Designing an antibody against a DUF5678 domain-containing protein

A surface that mixes positive charges with nonpolar patches poses an awkward chemical problem. Lysine and arginine have greasy stems that a binder can lean on, but their charged tips are costly to strip of water unless a polar partner is supplied. The target here, a DUF5678 domain-containing protein from Planctomycetota, offered such a surface, largely helical, to an antibody Fv. All structures and changes in binding described here were computed, and none has been tested by experiment.

Target sequence: MDPQAYRENRAKFPLRELAKYQGQWVAFSLDGARIIASSEDLGTLDKLIVERGENPEQVALERIDLDDVCLGGAELR

Starting Fv: VH: EVQLVESGAEVKKPGSSVKVSCMASGGSFSNSVFSWVRQAPGQGLEWMGGILPKFDFTNYAQKFQGRVTITADASTSTVYMELSSLRSEDTAVYYCAREILFPDEDDPPDSLYVWGQGTTVTVSS VL: QSALTQPASLSGSPGQSITISCSGSSSNIGGYNYVSWYQQHPGKAPKLIIYDDNKRPSGVSDRLSGSKSGTTASLTISGLQAEDEADYYCSSDDAKSFAVFGGGTKLTVL

Modelled complex:
């Protein structure tokens, strides 16, 4: 994984798209640019990643909490 | 089928506040992202902020942070925008607009598909 | 101070094709973002004419087409007609805002 590429792409990921995943675990591609799968449950998420032909060891996992995601711009209100 | 109807025109003095309503009919209120977009005379469209009623999540443009409040009332299918500390440069038409939060195959994604008729707010002494 | 840059005005003659550009950055057009376009006639609310970079809502003429390359989106109007005289806005989103609008382009049909 290239941590700098991940941080840069993840920081640019659209807020409106992330909002759809409130309260879910999301598997990102290792470059941070794509969502591979999502689920409320990590066990289910692991199965979904495999079903999509991806390696569960080659994803970055994040739980989406809109209160935390918005600490940058909107939450400084 | 889906319609957004805004409240009537307002004339306000500098330093006061205005609250514009936007009543949605048709479609699913919770399956919506609502935006407020204003347009000063002769100027372009300016996004002010939006709300996802399903998650009670608001997002404001930095320019309006601290002066704008957007709320939703699911029981009346109505979204509100309140702008405080009004100035003459806040004179504009205020639009509400809707996009579909979880679109199906035939729905336009990530786009303001339905617009209200606009509410004229005039700020003058 | 729009993050999306459009020409302020363009003009064309009936029957011609015209292209309106919308320039942004990797943060709003060049990434995971979708571009939409809105048409606004005087005194009217904006109307969605292009979504998902290049798709038309039902009822929008096939003379209007959208495209995106790199960090630039384009709206092309072929067979220009008098009713195409309007203001046109591009829009996308980014990591901070649900929506961002371009500054708008006034299209005149001469």
């Amino acid at each position: 994984m290239d941590p700098q590429a991940y941080r840069e792409n993840r920081a640019k990921f659209p807020l409106r798209e992330l909002a759809k995943y409130q309260g879910q675990w999301v598997a990102f591609s290792l470059d941070g640019a794509r969502i591979i799968a999502s689920s409320e449950d990590l066990g289910t998420l692991d199965k979904l990643i495999v079903e999509r032909g991806e390696n569960p060891e080659q994803v970055a996992l994040e739980r989406i909490d809109l209160d935390d995601v918005c600490l940058g711009g909107a939450e400084l209100r | 089928e889906v319609q957004l109807v805004e409240s009537g025109a307002e004339v306000k003095k500098p330093g006061s506040s205005v609250k514009v309503s936007c009543m949605a009919s048709g479609g699913s209120f919770s399956n919506s992202v609502f935006s407020w977009v204003r347009q000063a005379p002769g100027q372009g469209l300016e996004w002010m902020g939006g709300i996802l009623p399903k998650f009670d999540f608001t997002n404001y443009a930095q320019k309006f942070q601290g002066r704008v409040t957007i709320t939703a009332d699911a029981s009346t299918s109505t979204v509100y925008m309140e702008l405080s500390s009004l100035r003459s440069e806040d004179t504009a038409v205020y639009y509400c607009a809707r996009e579909i939060l979880f679109p199906d195959e035939d729905d336009p994604p990530d786009s303001l598909y339905v617009w209200g008729q606009g509410t004229t707010v005039t700020v003058s002494s | 101070q729009s993050a999306l840059t459009q020409p302020a005005s363009l003009s064309g003659s009936p029957g011609q094709s015209i292209t309106i550009s919308c320039s942004g950055s990797s943060s709003n057009i060049g990434g995971y973002n979708y571009v939409s376009w809105y048409q606004q006639h005087p005194g009217k609310a904006p109307k969605l004419i292009i979504y998902d970079d290049n798709k038309r809502p039902s009822g929008v003429s096939d003379r209007l087409s959208g495209s995106k390359s790199g960090t630039t989106a384009s709206l092309t109007i072929s067979g220009l007609q008098a009713e195409d005289e309007a203001d046109y806005y591009c829009s996308s989103d980014d990591a901070k805002s649900f929506a961002v609008f371009g500054g708008g382009t006034k299209l005149t049909v001469l």

Residues are numbered sequentially along each chain, not by an antibody scheme. In the starting model, heavy-chain Glu99 and Asp110 formed salt bridges with target Arg16, and Asp110 also paired with target Lys20. Heavy-chain Phe57 and light-chain Phe98 lay against target Leu15, whose backbone was hydrogen-bonded to that of light-chain Asp94. Each design was made from, and compared with, the running best, initially this Fv.

Design 1. The heavy-chain swap p.Phe55Asp, in CDR-H2, left predicted affinity about the same. The phenyl ring had rested on target Gln22, and the small, charged aspartate did so too, suggesting that this contact did not need an aromatic group. Elsewhere, heavy-chain Phe57 reached target Ala19 and light-chain Asp93 paired with target Arg16, while light-chain Tyr32 left target Pro14. The starting Fv remained the running best.

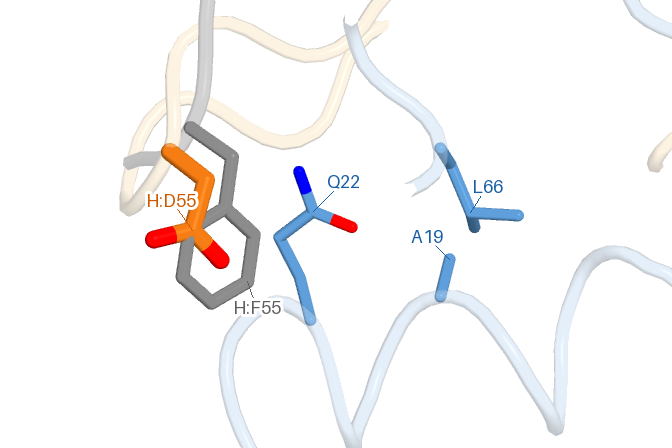
Heavy-chain p.Phe55Asp with target Ala19, Gln22 and Leu66; in the close-ups, the old side chain is gray, the new one orange and target residues blue. Only one of the repeated predictions is pictured each time, with dashes for its possible hydrogen bonds; the text goes by what most predictions agree on, which may be fewer bonds.

Design 2. With light-chain p.Asn33Gly, in CDR-L1, predicted affinity increased. The asparagine had only grazed target Pro14, and the glycine only grazed target Lys12 and Pro14, so the larger changes lay with its neighbours. Light-chain Tyr32 gave up target Pro14 and made a backbone-to-backbone hydrogen bond with target Lys12, which light-chain Ala95 no longer leaned on. Light-chain Asp93 settled against target Pro14 and formed a salt bridge with target Arg16. Glycine allows backbone angles that other residues resist and may have let the loop fit more closely. The salt bridge alone was probably not the explanation, since it had also appeared in design 1. This design became the running best.

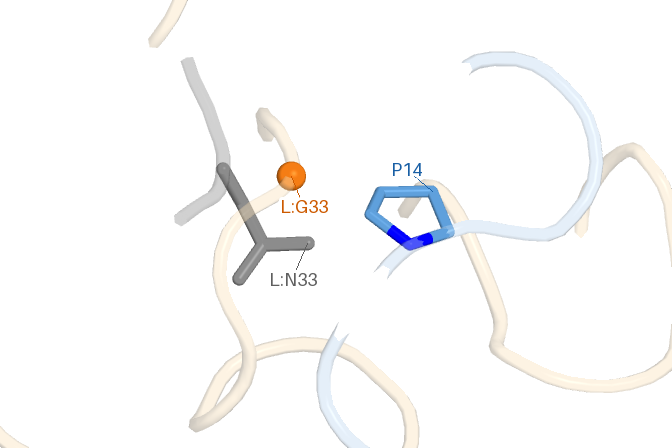
Light-chain p.Asn33Gly beside target Pro14.

Design 3. Heavy-chain p.Glu99Tyr, in CDR-H3, made the antibody far less likely to bind, by the model. The glutamate had lain against target Arg16 and formed a salt bridge with it. The variant could not be placed on the target with confidence, so its contacts were unknown. Plausibly, a bulky neutral ring both crowded the arginine and deprived it of a counter-charge. The swap was dropped.

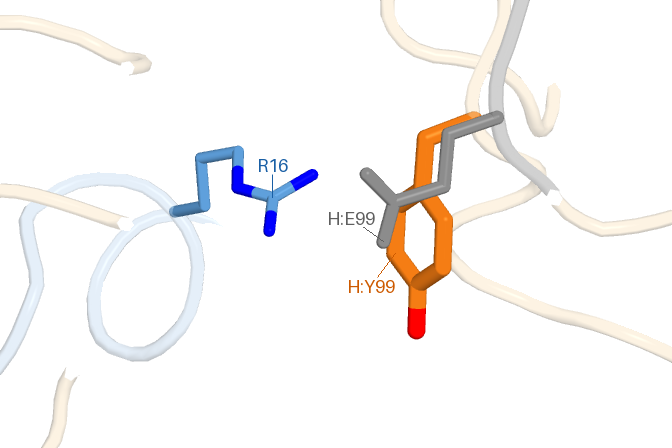
Heavy-chain p.Glu99Tyr with target Arg16, the variant laid onto the earlier design's pose.

Design 4. Heavy-chain p.Thr58Trp + light-chain p.Asp93Trp sharply decreased predicted affinity. Heavy-chain Thr58, in CDR-H2, had made no consistent target contact, whereas light-chain Asp93, in CDR-L3, had touched target Pro14 and paired with target Arg16. No reliable binding arrangement emerged for the variant. Losing that charge pair was a likely cost, but either large indole could also have disturbed the fit, and their effects could not be separated. Neither was kept.

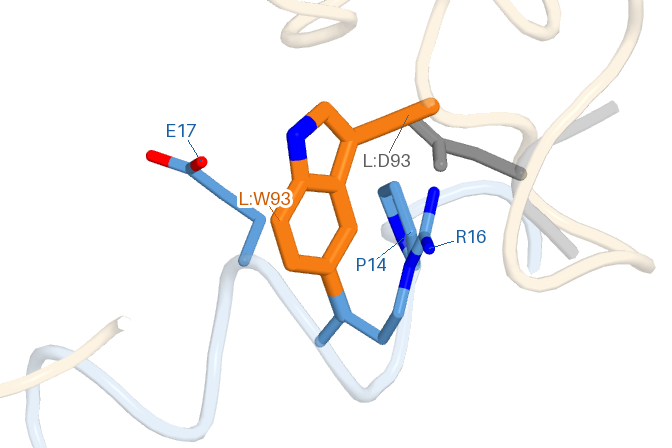
Light-chain p.Asp93Trp with target Pro14, Arg16 and Glu17.

Design 5. Predicted affinity hardly moved with heavy-chain p.Phe102Tyr, in CDR-H3. The tyrosine preserved the ring's contact with target Lys20 and added a hydrogen bond to that residue's backbone. Heavy-chain Asp110 also regained its salt bridge with target Arg16, and light-chain Tyr32 hydrogen-bonded to target Asn9. New polar contacts replace bonds to water, which may be why they brought no clear return. The running best was unchanged.

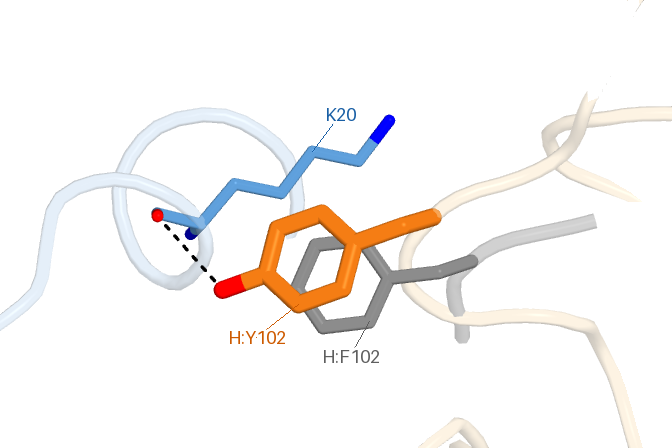
Heavy-chain p.Phe102Tyr beside target Lys20.

Design 6. After heavy-chain p.Leu52Arg, in CDR-H2, the model rated binding as much less likely. The leucine had only brushed target Ala19, and the arginine variant had no dependable pose to inspect. A long cation may have been hard to accommodate near target Arg16 and Lys20, or may have disrupted the antibody's own loop packing. Evidently, a faint contact did not make a position free to change. The leucine stayed.

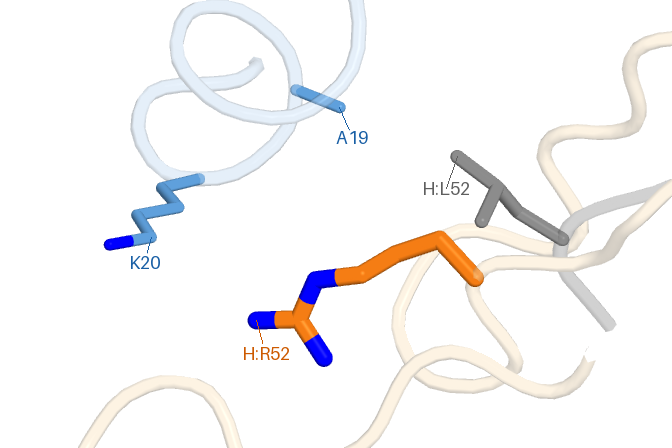
Heavy-chain p.Leu52Arg with target Ala19 and Lys20.

Design 7. Heavy-chain p.Phe57Tyr + light-chain p.Ser97Thr brought a large decrease in predicted affinity. In CDR-H2, heavy-chain Phe57 had packed against target Leu15 and Leu66; the tyrosine kept Leu66 but traded Leu15 for target Ala19 and Leu71. In CDR-L3, serine and threonine alike made only glancing contact with target Leu15. The added hydroxyl may have sat poorly among nonpolar groups, or the branched threonine may have strained its loop. Neither swap was tested alone, and both were discarded.

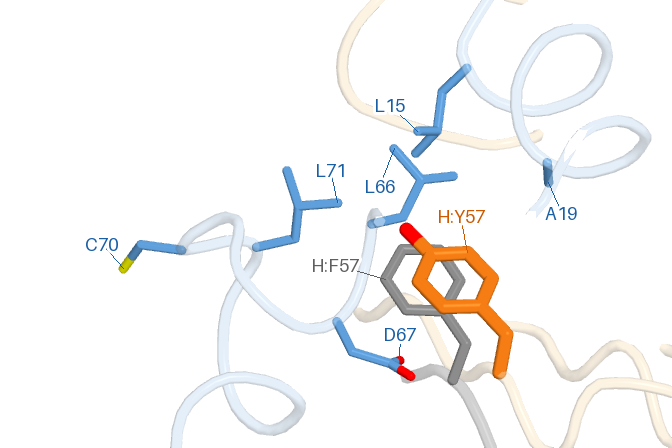
Heavy-chain p.Phe57Tyr with target Leu15, Ala19, Leu66, Asp67, Cys70 and Leu71.

Design 8. Predicted affinity decreased with light-chain p.Asp93Leu + p.Ser97Trp, both in CDR-L3. The leucine packed against target Pro14, Arg16 and Glu17 but could not replace the aspartate's salt bridge. The tryptophan, despite its size, merely skimmed target Leu15 and Gly72. Light-chain Tyr32 and Ala95 recovered their earlier contacts with target Pro14 and Lys12, respectively, and Tyr32 lost its backbone hydrogen bond. The extra nonpolar contact apparently failed to repay the lost polar bonds, though the cost could not be assigned to one swap. The pair was set aside.

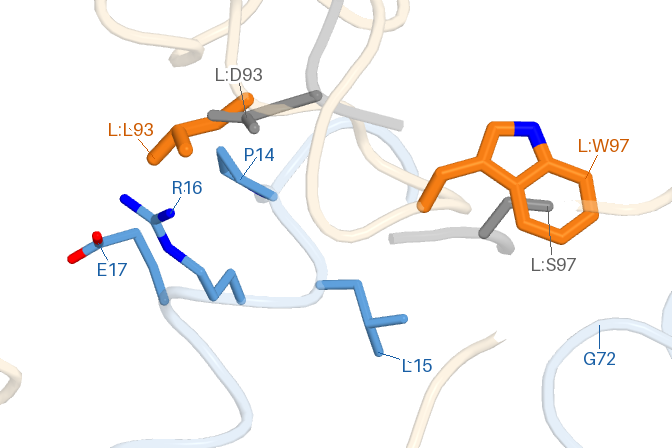
Light-chain p.Asp93Leu + p.Ser97Trp with target Pro14, Leu15, Arg16, Glu17 and Gly72.

Design 9. With heavy-chain p.Thr58Leu + p.Leu101Phe, the antibody was about as likely to bind as before, by the model. The new leucine in CDR-H2 just reached target Glu75, where the threonine had had no lasting contact. In CDR-H3, the phenylalanine lay against target Arg16 and Lys20, whereas the old leucine had only grazed Lys20. Rings can pack well along these long side chains, but no net benefit appeared, and the running best stood.

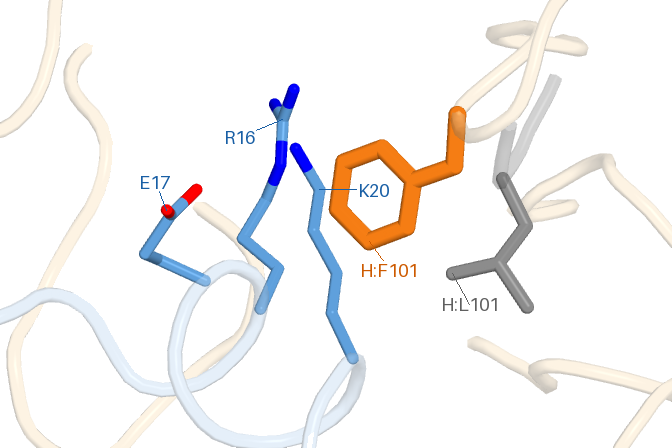
Heavy-chain p.Leu101Phe with target Arg16, Glu17 and Lys20.

Design 10. Heavy-chain p.Tyr113Val, at the end of CDR-H3, had no clear effect on predicted affinity. Neither side chain held a steady contact with the target, which fits that tolerance. Elsewhere, the backbone of heavy-chain Leu101 hydrogen-bonded to target Lys20, and light-chain Tyr32 gained packing and a hydrogen bond with target Asn9. The swap was not carried forward.

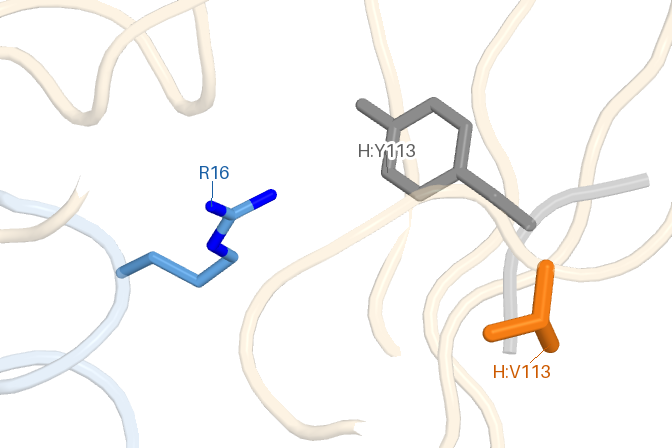
Heavy-chain p.Tyr113Val with target Arg16.

Design 11. Light-chain p.Asp93Ile, in CDR-L3, decreased predicted affinity. The isoleucine kept the aspartate's contact with target Pro14 but not its salt bridge with target Arg16, and the antibody shifted on the target. Heavy-chain Phe55 moved from target Gln22 to Ala19 and Lys20, heavy-chain Phe57 met target Arg16, and heavy-chain Asn59 left target Leu15. Light-chain Tyr32 lost its backbone bond to target Lys12. This single swap, consistent with designs 4 and 8, suggested that the carboxylate helped hold the antibody in register. The aspartate was retained.

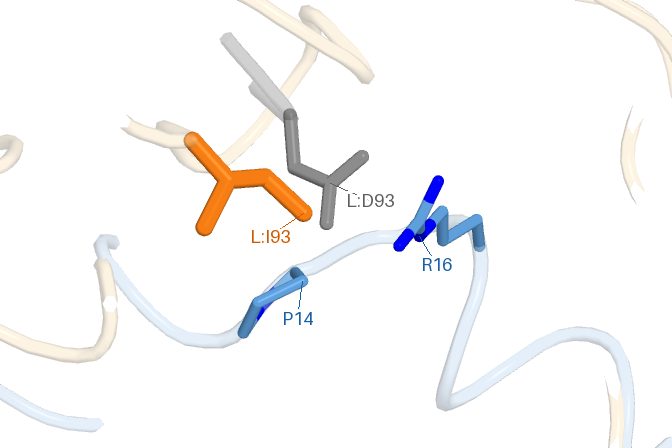
Light-chain p.Asp93Ile with target Pro14 and Arg16.

Design 12. For light-chain p.Lys96Leu, in CDR-L3, predicted affinity was essentially unchanged. The lysine had lightly touched target Leu15, and the leucine was equally peripheral, brushing target Leu15 and Gly73. The backbone of heavy-chain Leu101 again bonded to target Lys20. Position 96 was probably too loosely engaged for its charge to matter much, and the swap was not adopted.

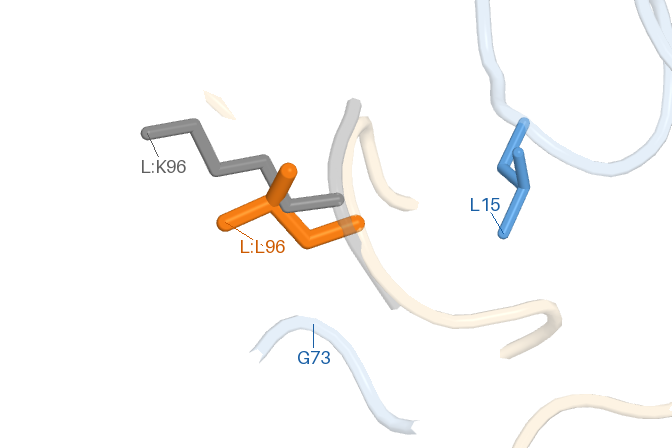
Light-chain p.Lys96Leu with target Leu15 and Gly73.

Design 13. Heavy-chain p.Phe57Ser + p.Phe102Met left the modelled likelihood of binding about level. The serine in CDR-H2 abandoned the packing on target Leu15 and Leu66 and hydrogen-bonded to the backbone of target Ala19. The methionine in CDR-H3 did not maintain the contact with target Lys20. However, heavy-chain Phe55 moved from target Gln22 onto Lys20, and light-chain Phe98 reached target Ala19, perhaps compensating. Neither replaced ring seemed indispensable, so the lost Leu15 contact was unlikely to explain design 7 by itself. Both swaps were left behind.

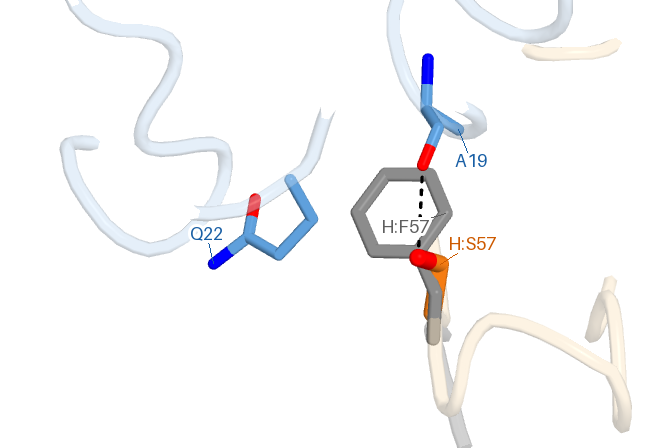
Heavy-chain p.Phe57Ser with target Ala19 and Gln22, the old binder laid onto the new pose.

Design 14. Heavy-chain p.Phe55Tyr, in CDR-H2, produced no appreciable change in predicted affinity. The tyrosine rested on target Gln22 just as the phenylalanine had, and its hydroxyl gained no hydrogen bond to the target. Together with design 1, this pointed to an undemanding position. The running best kept its phenylalanine.

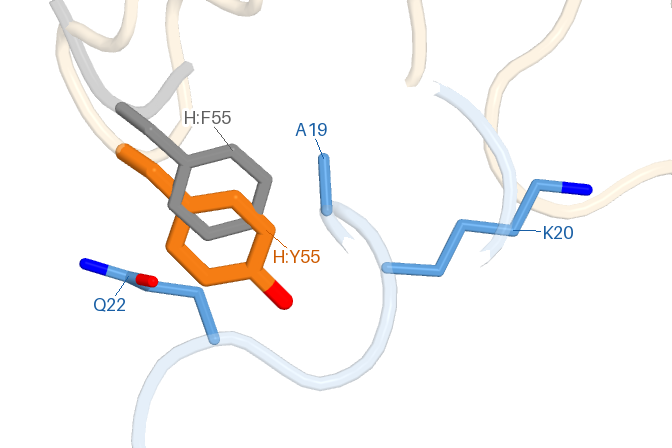
Heavy-chain p.Phe55Tyr with target Ala19, Lys20 and Gln22.

Design 15. Heavy-chain p.Glu105Asp + p.Pro108Asp, both in CDR-H3, increased predicted affinity. Neither position made steady contact with the target before or after, so the contacts did not explain the result. The first swap shortened an acidic side chain, while the second added a negative charge and freed the backbone from proline's ring. A changed loop shape or longer-range attraction to the basic site might have helped, but neither swap could be credited alone. This design became the running best.

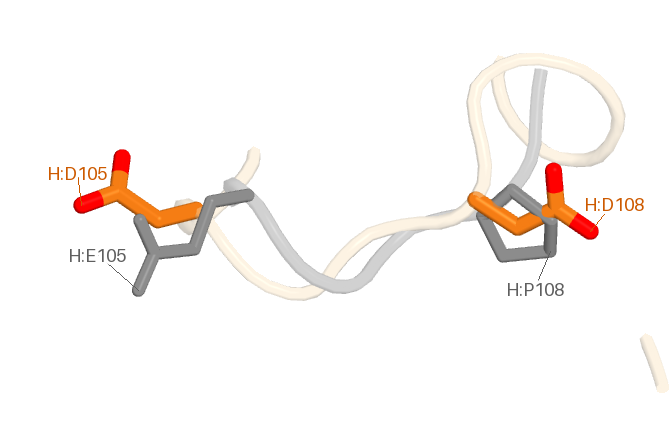
Heavy-chain p.Glu105Asp + p.Pro108Asp, with no target residue close enough to be drawn.

The best design overall was design 15, carrying light-chain p.Asn33Gly and heavy-chain p.Glu105Asp + p.Pro108Asp. Its predicted affinity was far higher than that of the starting Fv, although the modelled interface was only moderately certain.

Final Fv: VH: EVQLVESGAEVKKPGSSVKVSCMASGGSFSNSVFSWVRQAPGQGLEWMGGILPKFDFTNYAQKFQGRVTITADASTSTVYMELSSLRSEDTAVYYCAREILFPDDDDDPDSLYVWGQGTTVTVSS VL: QSALTQPASLSGSPGQSITISCSGSSSNIGGYGYVSWYQQHPGKAPKLIIYDDNKRPSGVSDRLSGSKSGTTASLTISGLQAEDEADYYCSSDDAKSFAVFGGGTKLTVL

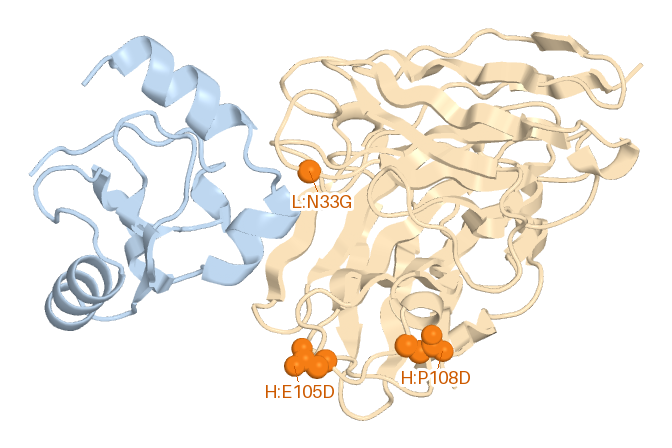
The whole final complex, with the target pale blue, the binder pale orange and side chains that differ from the start as orange spheres.

The predictions favored, above all, acidic partners for target Arg16, supplied by heavy-chain Glu99 and light-chain Asp93. Around these, light-chain Phe98 covered target Leu15 and Arg16, and light-chain Tyr32 packed on target Lys12, Phe13 and Ala33. The backbones of light-chain Tyr32 and Asp94 bonded to target Lys12 and Leu15, respectively. The model preferred glycine to asparagine at light-chain 33, and the aspartate pair at heavy-chain 105 and 108. Heavy-chain Phe55, Phe57, Leu101 and Phe102 supplied packing around target Gln22, Leu66 and Lys20, but each tolerated some substitution. The changes to avoid, by these predictions, were nonpolar or aromatic replacements for either acid at target Arg16, arginine at heavy-chain 52, and tyrosine at heavy-chain 57 combined with threonine at light-chain 97.